# Fitting a nanobody to a Streptomyces DUF4262 protein

A surface that mixes acidic and oily side chains poses two problems at once. Its hydrophobic groups benefit from being covered, while its carboxylates are costly to take out of water unless they receive new hydrogen bonds. The site considered here, on a DUF4262 domain-containing protein from Streptomyces, had that mixed character.

The target sequence, possibly a single domain of the protein: MTRHDRYLQRLAEQVAARGYAVPHIFPVPDSGQPPYAYTVGLHVTHGYELAFSGLPGIASDVLGLLAEALAERGTTPAEGLAVDGLLHDGYSIRLRPVSDSARFPVIGALFPDLPALPAIWQALWPDPGHRFPGDADCRTTAAAQALL

The starting binder, a 125-residue nanobody: QVQLVETGGGLVQAGGSLRLSCAASGRISRVPGMAWFRQAPGTEREFVALIRRAGSTEYADSVKGRFVISRDNDKNMAYLQMNSLKSEDTAIYYCGALRGLSLHFTTDEEDYYYWGQGTQVTVSS

Numbering runs sequentially along each chain rather than following an antibody scheme. The helical part of the target site set acidic D61, E68 and E72 alongside V62 and L65, while its loops presented L55, I58, L86, L87, H88, Y91, W125 and P126.

Every structure and binding verdict here came from computation, not experiment. A script chose each substitution and applied it to the parent, the best design so far. The starting nanobody could not be placed on the target with confidence.

## Mutant 1: R to N at position 52

With R to N at position 52, in the binder's CDR2 loop, the predicted hold on the target loosened. Neither design had a reliable pose, so contacts could not explain the loss. The arginine stayed.

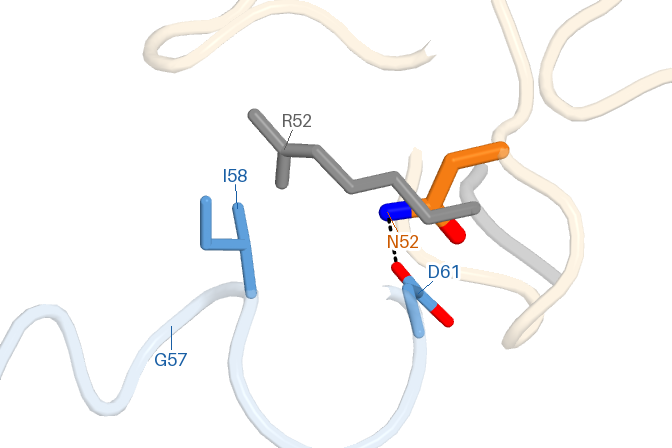
R to N at position 52, with the old side chain in gray, the new one in orange and target residues G57, I58 and D61 in blue. The close-ups each come from a single predicted structure, whose polar contacts are dashed; only those that persist from model to model count as bonds in the text.

## Mutant 2: L to R at position 101

Against the parent, L to R at position 101, in CDR3, was predicted to lose on binding. A hydrophobic side chain became a charged one, but both poses were too uncertain to show what it met. The leucine was retained.

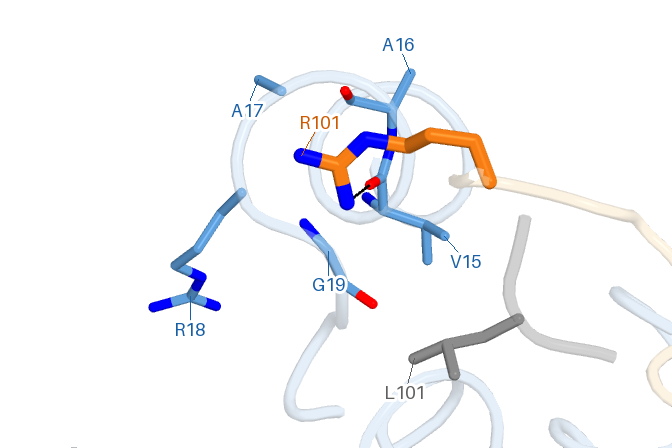
L to R at position 101, with the old binder laid onto the new pose near target residues V15 to G19.

## Mutant 3: R to Y at position 53

With R to Y at position 53 in place, the binder far outperformed the parent in predicted binding. A confident pose emerged, with this CDR2 residue against the target helix. Its ring lay on target G64 and L65, its hydroxyl hydrogen-bonded to E68, and its backbone bonded to D61.

Glycine leaves room on a helix surface, so tyrosine probably suited the spot by offering both a flat ring and a polar tip for the nearby acid. This mutant became the parent.

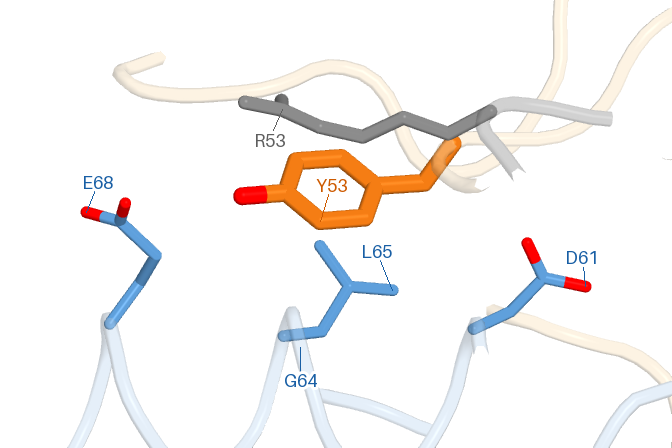
R to Y at position 53, beside target D61, G64, L65 and E68.

## Mutant 4: L to I at position 103

With L to I at position 103, in CDR3, the modelled grip tightened greatly. Leucine had touched target L87 and P126 and made a backbone hydrogen bond to H88. Isoleucine gave up that bond, kept the other contacts, and also reached L55, Y91 and W125. Next door, binder H104 gained contact with target Y91 and W125 and a hydrogen bond to the P126 backbone.

Isoleucine is an isomer of leucine that branches closer to the backbone, so shape probably let the loop settle into this hydrophobic patch. The substitution was carried forward alongside Y53.

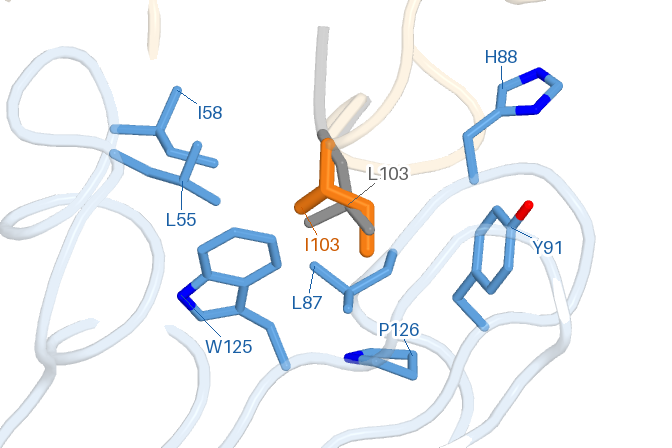
L to I at position 103, among target L55, L87, H88, Y91, W125 and P126.

## Mutant 5: L to Q at position 101

Against the parent, L to Q at position 101 lost heavily on predicted binding. Leucine had rested on target D61, V62 and L65 while its backbone hydrogen-bonded to the backbones of L86 and H88, linking helix and loop. With glutamine, no reliable pose remained. An amide was probably a poor cover for those nonpolar helix residues, and leucine stayed.

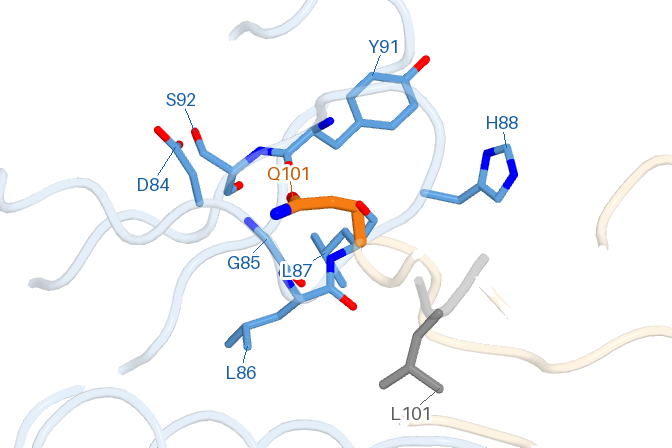
L to Q at position 101, with the mutant laid onto the earlier pose near target D84 to H88, Y91 and S92.

## Mutant 6: G to F at position 100

With G to F at position 100, the binder was predicted to underperform the parent. This CDR3 glycine had only grazed target L86, L87 and H88, whereas phenylalanine pressed against them and G85. Binder Y53 gained packing against target E68, but binder Y112 lost contact with target H88. Covering more of the loop did not pay, and the mutant was dropped.

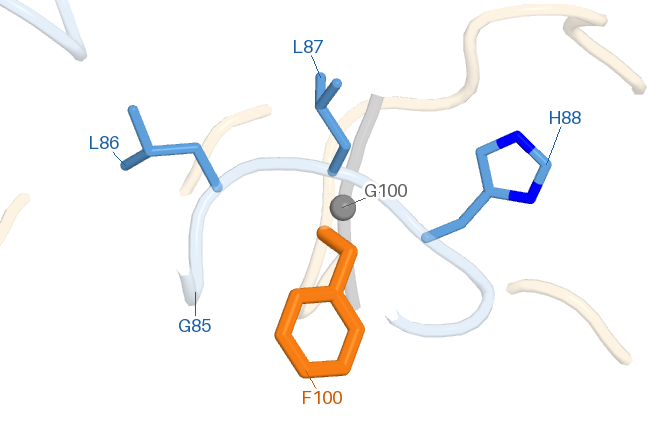
G to F at position 100, beside target G85, L86, L87 and H88.

## Mutant 7: G to K at position 100

With G to K at position 100, the computed hold loosened sharply. Glycine's light touch on the target loop gave way to a complex with no dependable pose. A long, charged side chain may have been hard to accommodate beside the backbone bonds of binder L101. The parent stood.

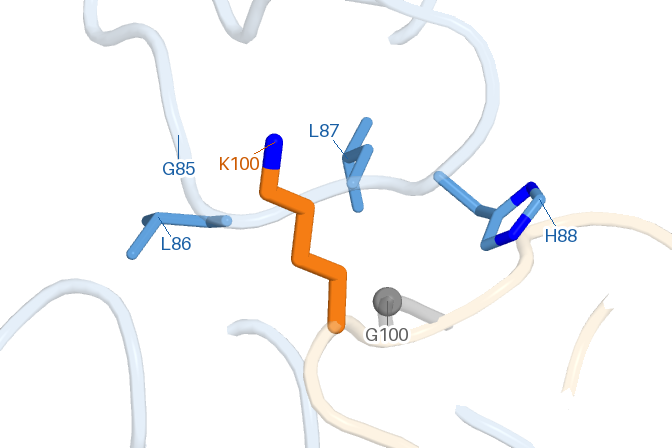
G to K at position 100, with target residues G85 to H88.

## Mutant 8: L to N at position 101

Against the parent, L to N at position 101 was expected to lose by a wide margin. Leucine's link between target helix and loop was replaced by an uncertain pose. Asparagine is close to leucine in size, which suggested that hydrophobicity mattered here. Leucine was kept.

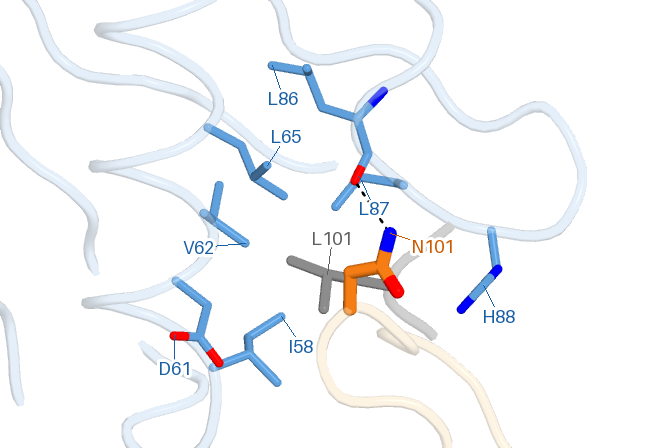
L to N at position 101, with target D61, V62, L65, L86 and H88.

## Mutant 9: S to P at position 102

With S to P at position 102, the binder fell far below the parent in predicted binding. The CDR3 serine had brushed target I58 and H88. Proline sat more firmly on H88, but binder Y112 lost its contact there. Proline restricts the backbone and may have strained the stretch between binder L101 and I103. It was not kept.

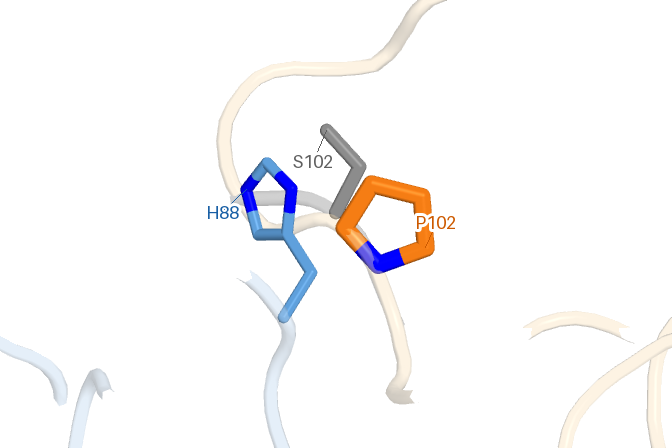
S to P at position 102, beside target H88.

## Mutant 10: G to M at position 100

With G to M at position 100, the predicted grip weakened greatly. Methionine lay along target G85 to H88, a loop that glycine had hardly touched. As with phenylalanine, binder Y53 gained packing on target E68 while binder Y112 left target H88. Even a flexible, uncharged side chain seemed unwelcome, and glycine remained.

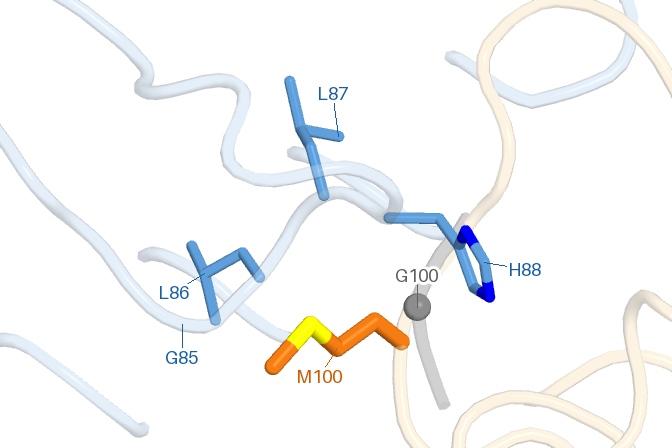
G to M at position 100, along target G85 to H88.

## Mutant 11: G to L at position 100

Against the parent, G to L at position 100 lost badly on computed binding. Leucine also turned a glancing contact into packing along target G85 to H88, and binder Y53 again leaned on target E68. Binder L101 traded target L65 for I58 and L87, binder S29 lost its hydrogen bond to target E72, and binder H104 lost target W125.

Glycine was retained, and may have allowed a loop shape that other residues disturbed. Bulk alone could not explain the series, since the largest replacement, phenylalanine, cost the least.

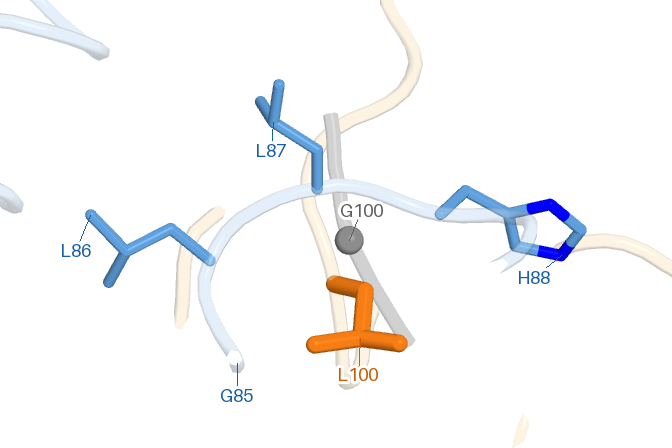
G to L at position 100, next to target G85 to H88.

## Mutant 12: Y to F at position 112

With Y to F at position 112, the binder roughly matched the parent in predicted binding. The CDR3 tyrosine had leaned on target H88, while phenylalanine found no steady partner. Binder D111 instead touched and hydrogen-bonded to that histidine, perhaps offsetting the loss. Tyrosine stayed.

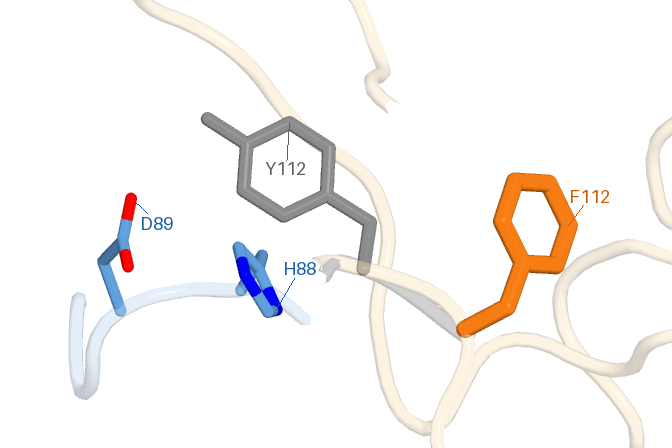
Y to F at position 112, with target H88 and D89.

## Mutant 13: D to T at position 111

With D to T at position 111, in CDR3, the modelled hold was essentially unchanged. Aspartate had made no lasting target contact in the parent, and threonine formed a backbone hydrogen bond to target H88. Such a bond may do little more than replace one to water. The substitution was not carried forward.

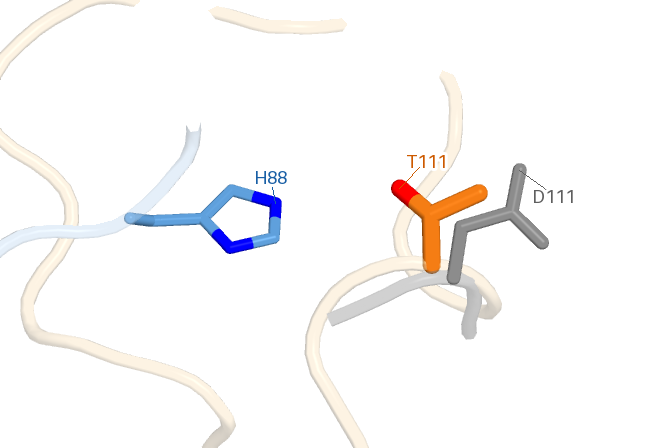
D to T at position 111, near target H88.

## Mutant 14: S to I at position 102

Against the parent, S to I at position 102 was predicted to win on binding. Like serine, isoleucine only skimmed target I58 and H88, so its own contacts did not explain the gain. Binder R52, however, now rested against target I58. The branched side chain may have steadied the loop in a shape that proline could not adopt. This mutant became the parent.

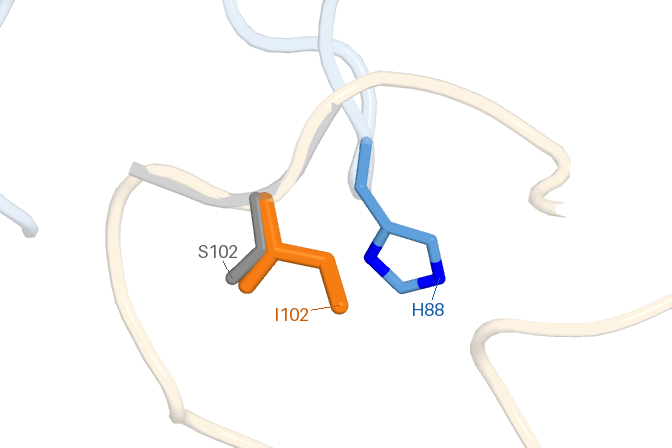
S to I at position 102, beside target H88.

## Mutant 15: A to N at position 54

With A to N at position 54, the binder was predicted to underperform the parent severely. The CDR2 alanine had nestled against target S60 and D61, with a backbone hydrogen bond to D61. Asparagine kept the D61 contacts but lost S60. Binder Y53 also lost its backbone bond to target D61, and binder R52 and Y112 parted from target I58 and H88, respectively. The larger, polar side chain probably unseated CDR2, and alanine was kept.

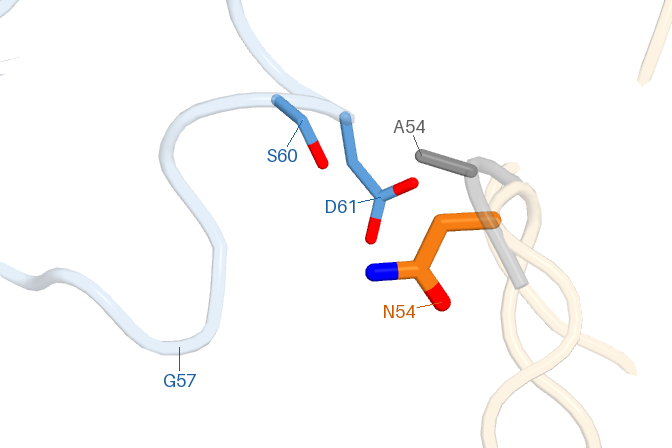
A to N at position 54, with target G57, S60 and D61.

## Mutant 16: R to K at position 52

With R to K at position 52, the predicted hold stayed about the same. Arginine had lain against target I58 and D61. Lysine kept D61 and hydrogen-bonded to the target G57 backbone, while binder L101 picked up target I58. Either long, positive side chain seemed to suit this acidic neighbourhood. The parent was unchanged.

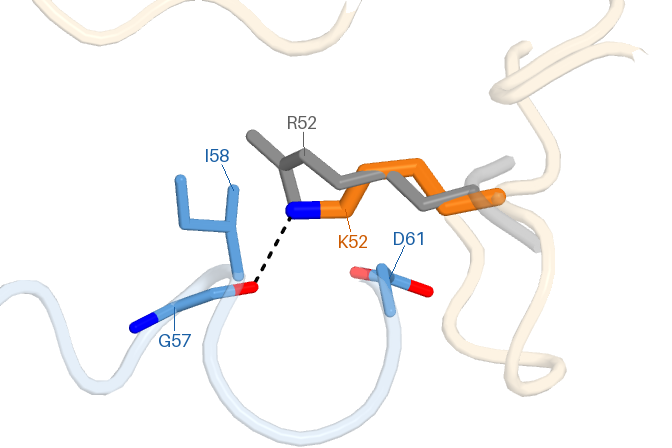
R to K at position 52, near target G57, I58 and D61.

## Mutant 17: R to Y at position 52

Against the parent, R to Y at position 52 lost heavily on predicted binding. Tyrosine kept arginine's contact with target I58 but not D61. Binder S56 gained packing and a hydrogen bond at target G57, and binder R30 reached target L65. However, binder P32 lost L65, and binder Y53 came off both G64 and L65 on the target helix. A rigid, neutral ring probably shifted CDR2 at its neighbour's expense. Arginine stayed.

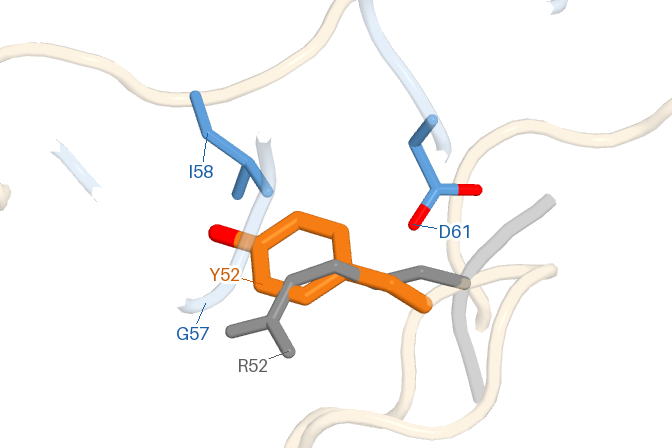
R to Y at position 52, beside target G57, I58 and D61.

## The final design

The best design was mutant 14, which combined R to Y at position 53, S to I at position 102 and L to I at position 103. It had a confidently modelled interface and far better predicted binding than the start.

Its sequence: QVQLVETGGGLVQAGGSLRLSCAASGRISRVPGMAWFRQAPGTEREFVALIRYAGSTEYADSVKGRFVISRDNDKNMAYLQMNSLKSEDTAIYYCGALRGLIIHFTTDEEDYYYWGQGTQVTVSS

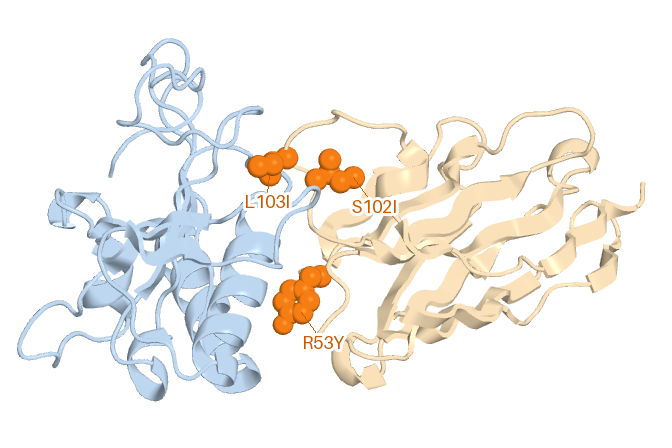
The final complex, with the target in pale blue, the binder in pale orange and the side chains that differ from the start as orange spheres.

## What this target wants from a binder

Along the target helix, the predictions favored tyrosine at binder position 53, covering target G64 and L65 and bonding to E68. They preferred small alanine to asparagine at position 54, and a long, positive arginine or lysine to asparagine or tyrosine at 52. In CDR1, binder S29 hydrogen-bonded to target E72, R30 formed a salt bridge with target E68, and P32 touched target L65, though these positions were never varied.

In CDR3, the predictions favored a hydrophobic run: leucine at 101 to link the target's helix and loop, isoleucine at 102, and isoleucine at 103 against target L55, L87, Y91 and P126. Binder H104 extended that contact over target Y91 and W125. Positions 111 and 112 each tolerated the one substitution tried.

The changes to avoid, by these predictions, were polar or charged residues at binder position 101, proline at 102, and large side chains in place of G100, even when they touched more of the target.